# Fitting a nanobody to a helical site on a bacterial calcium-binding protein

A helical surface that mixes aromatic rings and methionine with acidic side chains poses two chemical problems at once. A binder has to shield the nonpolar groups from water while leaving the nearby charges either solvated or paired. The target here, a bacterial calcium-binding protein, presented such a surface to a 125-residue nanobody.

Target sequence: MIEEATVDAYNDEEQASGFLTMIQDHLPCSFTALVVGEPVQVVGFDFGEPYETIVMAVCRRKGKRYKINVTTLEWPGPPPQGAEWIEAYRAWLRGT

Starting nanobody: EVQLVESGGGLVQPGGSLRLSCAASGVDFSTAMVGWFRQAPGKGREFVATHPRRRSSGRTNYADSVKGRFTISRDNAGNSVYLQMNSLRAEDTAVYYCLFLRMSSSGGRKASPYWGQGTQVTVSS

Folding the sequences together gives this model.
Amino acid sequence: MIEEATVDAYNDEEQASGFLTMIQDHLPCSFTALVVGEPVQVVGFDFGEPYETIVMAVCRRKGKRYKINVTTLEWPGPPPQGAEWIEAYRAWLRGT
Amino acid sequence: EVQLVESGGGLVQPGGSLRLSCAASGVDFSTAMVGWFRQAPGKGREFVATHPRRRSSGRTNYADSVKGRFTISRDNAGNSVYLQMNSLRAEDTAVYYCLFLRMSSSGGRKASPYWGQGTQVTVSS
Repeated sequence: MIEEATVDAYNDEEQASGFLTMIQDHLPCSFTALVVGEPVQVVGFDFGEPYETIVMAVCRRKGKRYKINVTTLEWPGPPPQGAEWIEAYRAWLRGT
Repeated sequence: EVQLVESGGGLVQPGGSLRLSCAASGVDFSTAMVGWFRQAPGKGREFVATHPRRRSSGRTNYADSVKGRFTISRDNAGNSVYLQMNSLRAEDTAVYYCLFLRMSSSGGRKASPYWGQGTQVTVSS
């Protein structure tokens, strides 16, 4: 009959969770990306805070880990496998 | 068994139009975000457009390269998603894949993608 749980999830959180899942599933961490021109190792993806719907990259640089907005990532060469999902997320955020 | 079947591709001249269709069976489209991706020879798969599960929960989205020329739409009663492609250019040449992205409802953050087999669009003078 009806998929009752999916009927209840109308908001941006549901869609952001979908993007996070696709990004987690399709980008082969770890890989190198650029953040404001500086190389970092992307080791994963998550939301920034509990109850937030902002997809973050979990990065490692000089032995330290931190989260940054995934849309800040730039590619030093060809985009990594799965990067089309990050582009879809960027487009979704612009509301266009 | 989930099946997605794309149709509507073909050969068209620059500036022309095509309408792609994707029909689904084995799944209820009303439970999913749907979309279109494309892949040109020798290149990676590229985002084209997405349509939210419900208009009240989000907006249609487009890659910058197709914005203003392509329009995604859906028909949940007919389990179908469409891509109207106008003002076609040579760089639009690719295999176009429809996407059905089923979202988890269990409070988790899971989504499950299903892809069609693709339909070829060739834009050539």

All structures and outcomes below were predicted computationally, and none was tested by experiment. Residues are numbered sequentially along each chain, without an antibody numbering scheme.

At the outset, the nanobody's framework lay against the target helix bearing Trp85, while its CDR3 loop reached the helix bearing Met22. Each design was compared with its parent, the best sequence up to that point.

## 1. Ser105Asp, Lys110Phe and Pro113Thr

The CDR3 substitutions Ser105Asp, Lys110Phe and Pro113Thr were together predicted to destabilize the complex. In the parent, Pro113 rested against target Met22, Lys110 grazed target Thr21, and Ser105 had no consistent partner. The new design could not be placed reliably on the target. Losing proline's rigid, nonpolar ring may have mattered, but the three effects could not be separated.

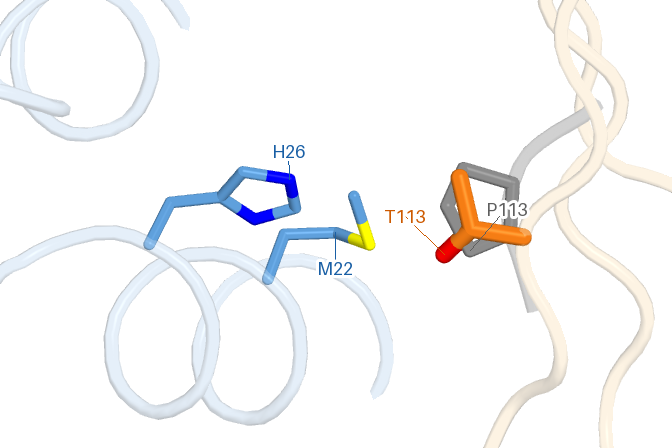
Pro113Thr near target Met22 and His26, with the old side chain gray, the new one orange and target residues blue. The close-ups each come from a single predicted structure, whose polar contacts are dashed; only those that persist from model to model count as bonds in the text.

## 2. Leu101Arg

Leu101Arg, in CDR3, scored below the parent. Leucine had bridged target Met22 and Trp85, one on each helix, whereas arginine left the binding geometry uncertain. A charged group was probably costly to bury between these nonpolar side chains.

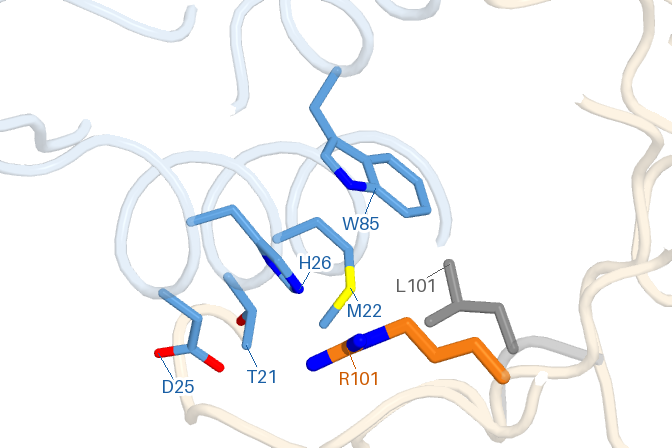
Leu101Arg, overlaid on the parent's pose, near target Met22, Asp25 and Trp85.

## 3. Ser57Met

Ser57Met, in CDR2, scored about level with the parent and was not kept. Serine had only brushed target Asn11, and methionine found no lasting contact. With nothing to lie against, the extra nonpolar surface apparently offered little.

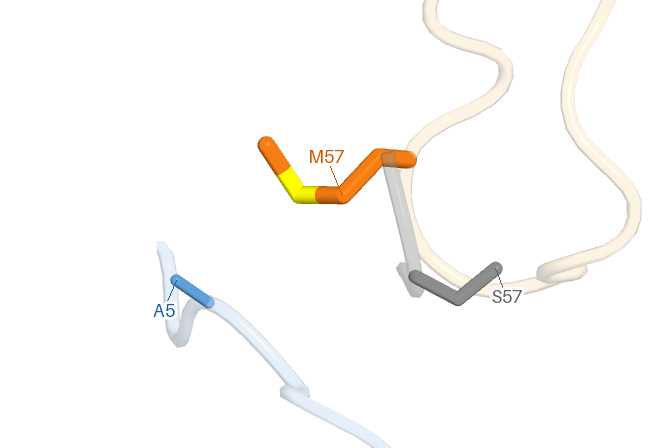
Ser57Met near target Ala5, with the parent overlaid on the new pose.

## 4. Thr31Lys, Arg53His and Arg59Glu

Combining Thr31Lys in CDR1 with Arg53His and Arg59Glu in CDR2 was expected to hurt. Thr31 had made no stable contact, but Arg53 had formed a salt bridge with target Glu14, and Arg59 had lain against target Gly95. No dependable arrangement emerged for this design. Making CDR2 less positive beside acidic target residues was a plausible cause, though no single substitution could be blamed.

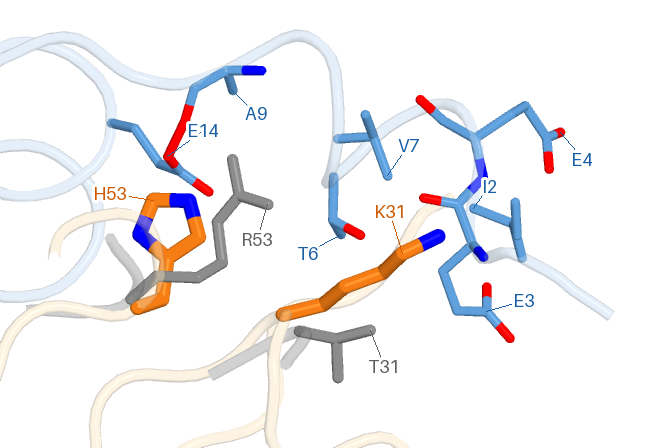
Arg53His and Thr31Lys, overlaid on the parent's pose, near target Glu3, Glu4 and Glu14.

## 5. Arg53Tyr

On its own, Arg53Tyr was predicted to destabilize the complex. Tyrosine can donate a hydrogen bond but has no positive charge to pair with target Glu14, and the modelled pose became unreliable. This suggested that the parent depended on arginine's charge or reach here.

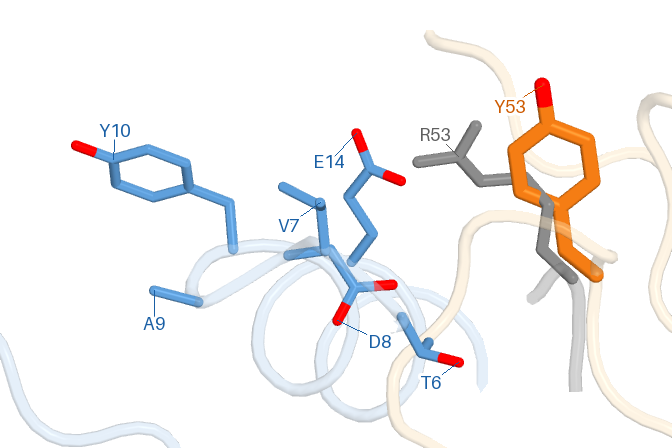
Arg53Tyr near target Asp8, Tyr10 and Glu14.

## 6. Met103Lys

The design carrying Met103Lys in CDR3 scored below the parent. Methionine had lain along target Glu14 and Gln15, and lysine gave no well-defined complex. Although the nearby glutamate might seem to invite a positive charge, polar side chains also have methylene groups, and nonpolar contact with these was probably more useful.

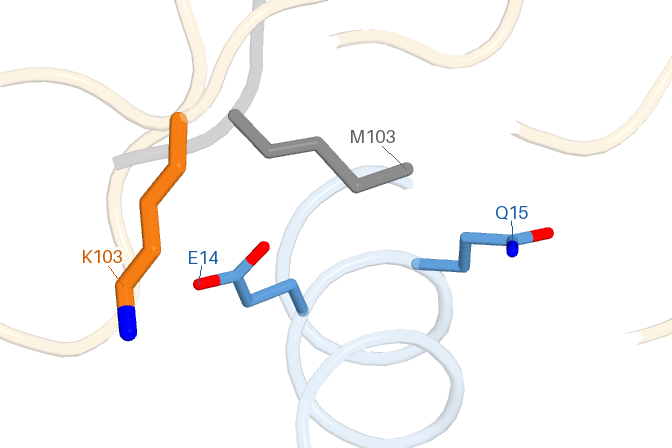
Met103Lys beside target Glu14 and Gln15.

## 7. Leu101Val

Leu101Val was expected to hurt. Valine preserved the nonpolar character of the side chain that met target Met22 and Trp85, yet the nanobody's placement became uncertain. Being shorter and branched nearer the backbone, it may have failed to span the two. Taken with Leu101Arg, this implied that both shape and hydrophobicity mattered.

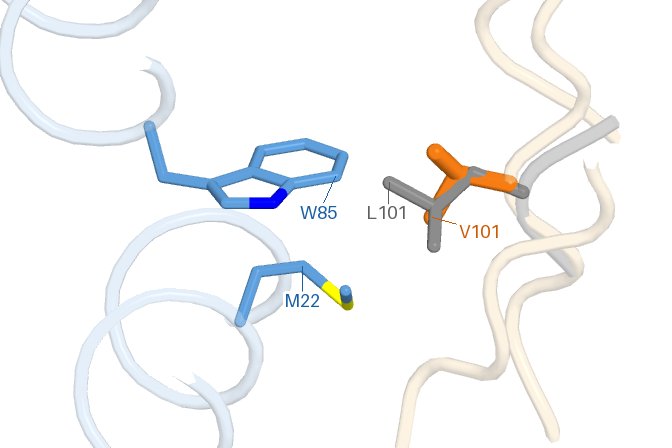
Leu101Val with target Met22 and Trp85.

## 8. Arg109Gln

With Arg109Gln in CDR3, the complex was predicted to be less stable. Arginine had leaned on the target's Ser17 and Phe47, with a backbone hydrogen bond linking it to target Thr21. The glutamine design had no clear pose. Since glutamine retains the same backbone groups, the lost side-chain length or charge was the likelier explanation.

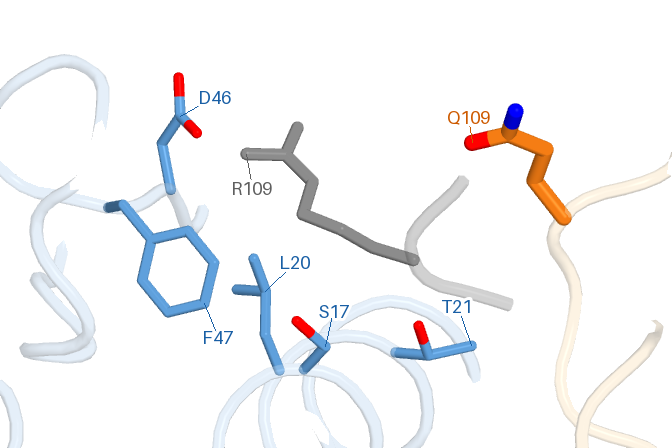
Arg109Gln, overlaid on the parent's pose, near target Ser17, Thr21, Asp46 and Phe47.

## 9. Pro52Gly

Pro52Gly, in CDR2, scored above the parent and was carried forward. Both residues made only glancing contact with target Gln15, so their own contacts did not explain the gain. Glycine allows backbone angles that proline forbids, which may have let the neighbouring loop residues settle more favorably.

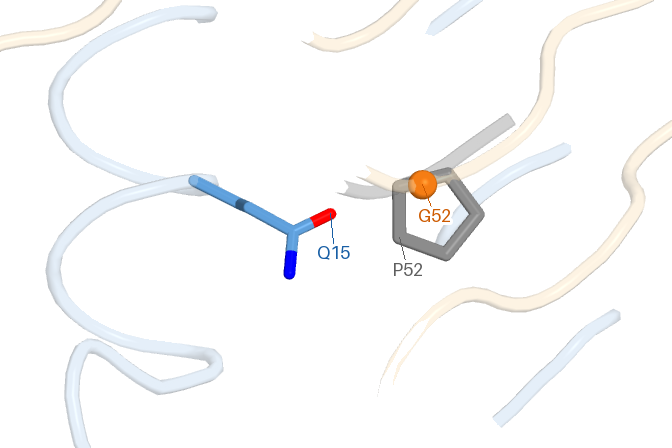
Pro52Gly beside target Gln15.

## 10. Ser104Thr

Ser104Thr, in CDR3, scored below the new Gly52 parent. Serine had just reached target Glu14, while threonine had no regular partner. So faint a contact did not readily account for the outcome, although threonine's branching might have disturbed the loop.

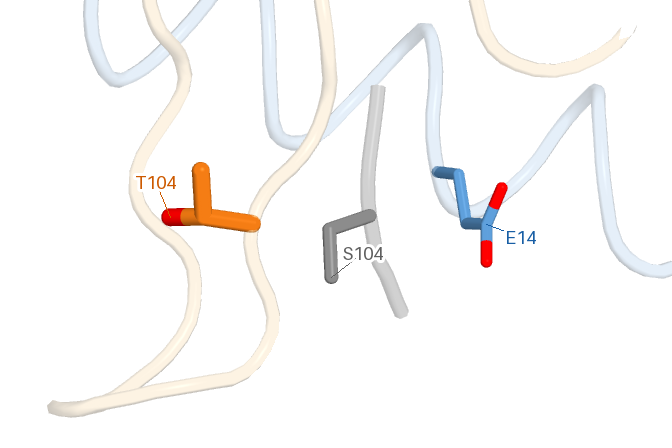
Ser104Thr near target Glu14.

## 11. Arg53Gly, Arg59Asn and Leu99Phe

Arg53Gly and Arg59Asn in CDR2, together with Leu99Phe in CDR3, were predicted to destabilize the complex severely. In this parent, Arg53 still paired with target Glu14. Arg59 now formed a salt bridge with target Asp12, hydrogen-bonded to the backbone of target Trp92, and rested against that residue and target Thr96. Leu99 touched target Trp85.

The design removed both charge pairs while enlarging a nonpolar contact residue, and it yielded no trustworthy pose. Any of the three substitutions could have contributed.

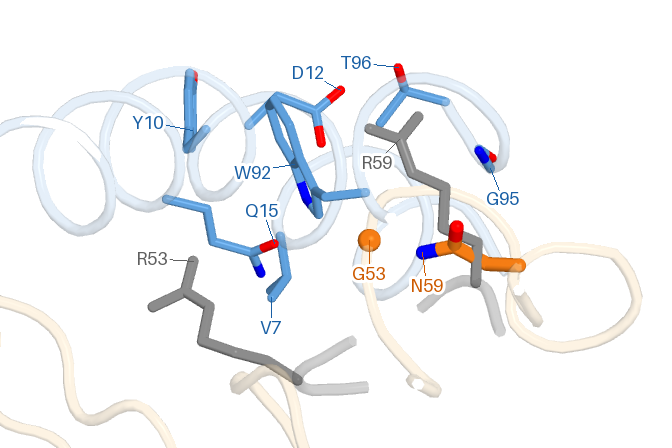
Arg59Asn and Arg53Gly near target Asp12, Gln15, Trp92 and Thr96.

## 12. Leu99Gly

Leu99Gly alone was expected to hurt greatly. Leucine had covered part of target Trp85, and without it the nanobody had no settled position. Deleting the side chain probably left a gap beside the indole ring and may also have loosened the base of CDR3.

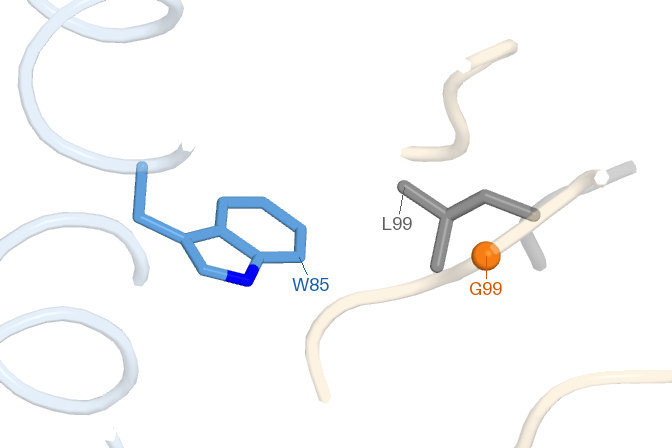
Leu99Gly beside target Trp85.

## 13. Gly58Glu, Met103Phe and Gly108Ser

A design combining Gly58Glu in CDR2 with Met103Phe and Gly108Ser in CDR3 scored far above the parent and replaced it. Where Met103 had met target Glu14 and Gln15, Phe103 lay over Gln15 and Gly18. A helical glycine leaves an open patch that can suit a flat ring. Neither replaced glycine had held a steady contact; Glu58 now skimmed target Thr96, and Ser108 remained without a partner.

The pose also shifted. Binder Met33 and Arg54 gained contact with target Trp92, and Arg53 gained a backbone hydrogen bond with target Gln15. The salt bridges from Arg53 to target Glu14 and from Arg59 to target Asp12 both disappeared, so neither was indispensable in the new pose. Better packing may have outweighed their loss, but the credit belonged to the three substitutions as a group.

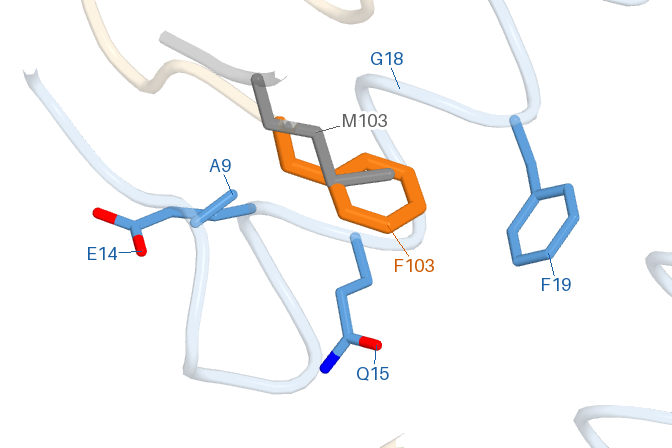
Met103Phe near target Glu14, Gln15, Gly18 and Phe19.

## 14. Arg54Leu, Ser104Leu and Ser106Phe

Arg54Leu in CDR2, with Ser104Leu and Ser106Phe in CDR3, was predicted to destabilize the complex greatly. Arg54 had lain against target Trp92 and Leu93 while hydrogen-bonding to the Leu93 backbone, whereas neither serine had engaged the target consistently. The resulting pose was too uncertain to interpret. Leucine's side chain cannot make that hydrogen bond, which made position 54 a suspect, though this design did not isolate it.

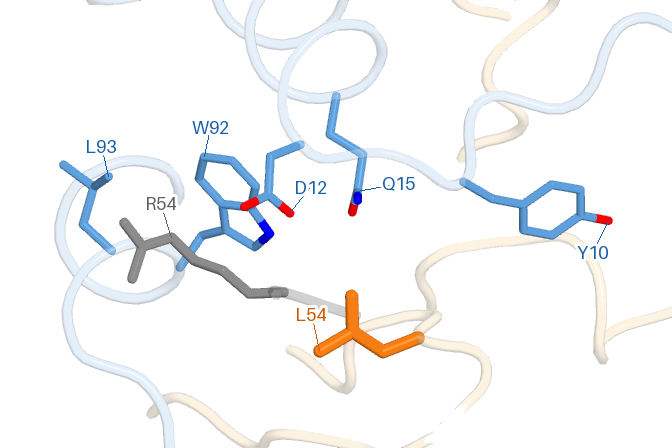
Arg54Leu, overlaid on the parent's pose, near target Asp12, Trp92 and Leu93.

## 15. Ser104Phe

Ser104Phe was expected to help, and this design became the parent. Neither serine nor phenylalanine made a persistent contact with the target, so the interface offered no direct explanation. Because threonine had hurt here in an earlier parent, greater bulk was not a sufficient rule.

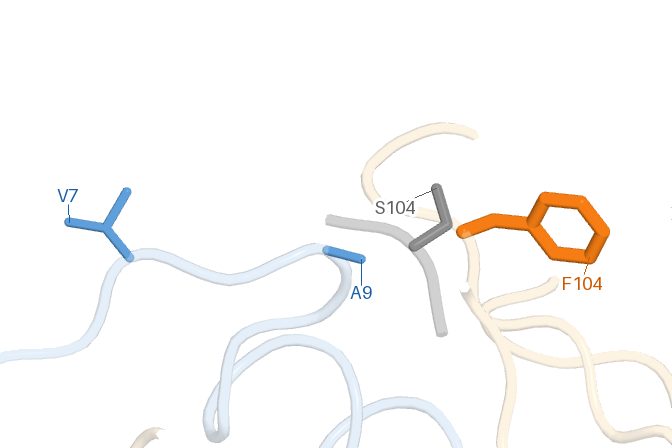
Ser104Phe near target Val7 and Ala9.

## 16. Arg54Val

Arg54Val scored far below the parent. Valine kept neither arginine's contacts with target Trp92 and Leu93 nor its hydrogen bond to the Leu93 backbone. The framework also lost contacts, as binder Phe37 left target Trp85 and binder Phe47 left target Glu84 and Ala88. New contacts from binder Leu101 to target Phe19 and from binder Ser106 to target Val7 did not compensate. Arginine's long stem and hydrogen-bonding tip probably helped hold the whole nanobody in position.

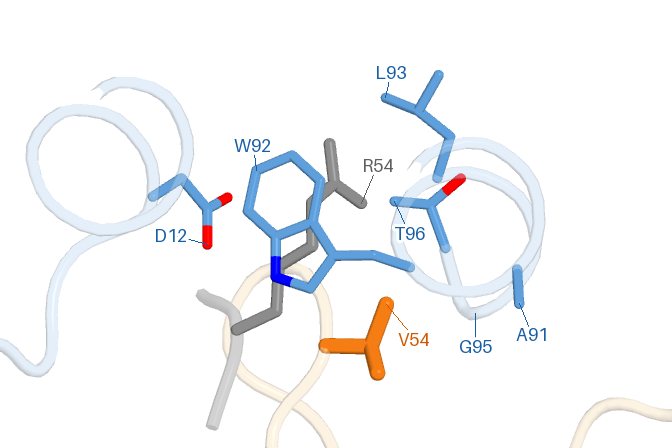
Arg54Val near target Trp92, Leu93 and Gly95.

## What this target wants from a binder

The best design was the one from step 15, carrying Pro52Gly, Gly58Glu, Met103Phe, Ser104Phe and Gly108Ser. It scored far above the starting nanobody, and its interface was predicted with confidence.

Final nanobody: EVQLVESGGGLVQPGGSLRLSCAASGVDFSTAMVGWFRQAPGKGREFVATHGRRRSSERTNYADSVKGRFTISRDNAGNSVYLQMNSLRAEDTAVYYCLFLRFFSSGSRKASPYWGQGTQVTVSS

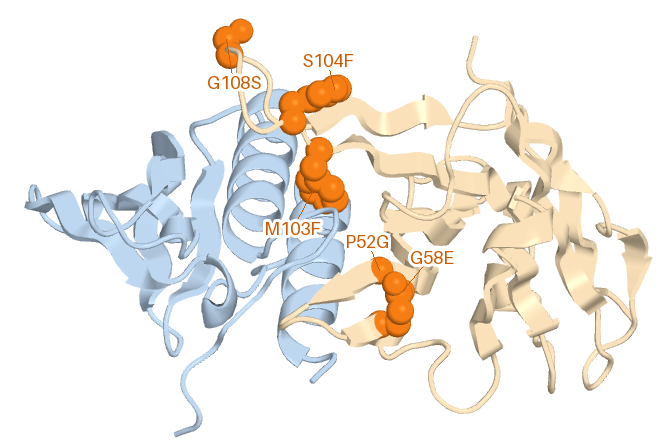
The final complex, with the target pale blue, the nanobody pale orange and side chains that differ from the start shown as orange spheres.

The predictions favored a close-fitting nonpolar core around target Met22 and Trp85. Binder Leu99 and Leu101 had the clearest support, and Phe37, Pro113 and Trp115 also met Trp85. Binder Phe47 covered target Ala88 and Ala91, while Met33 met target Phe19 and Trp92. Phe103 lay over target Gln15 and Gly18, although its benefit was never isolated.

Around that core, the predictions favored arginines at binder positions 53, 54 and 109. In the final model, Arg53 made backbone hydrogen bonds with target Gln15 and Trp92, Arg54 engaged target Trp92 and Leu93, and Arg109 paired with target Asp25. Binder Asp64 also paired with target Arg94, but its role was untested. Gly52 and Phe104 were each favored for reasons their contacts did not reveal.

The predictions argued against shrinking either core leucine, placing a positive charge at 101 or 103, or trading those three arginines for shorter or uncharged side chains. They favored preserving nonpolar fit and backbone hydrogen bonds, even when a shift in pose cost individual salt bridges.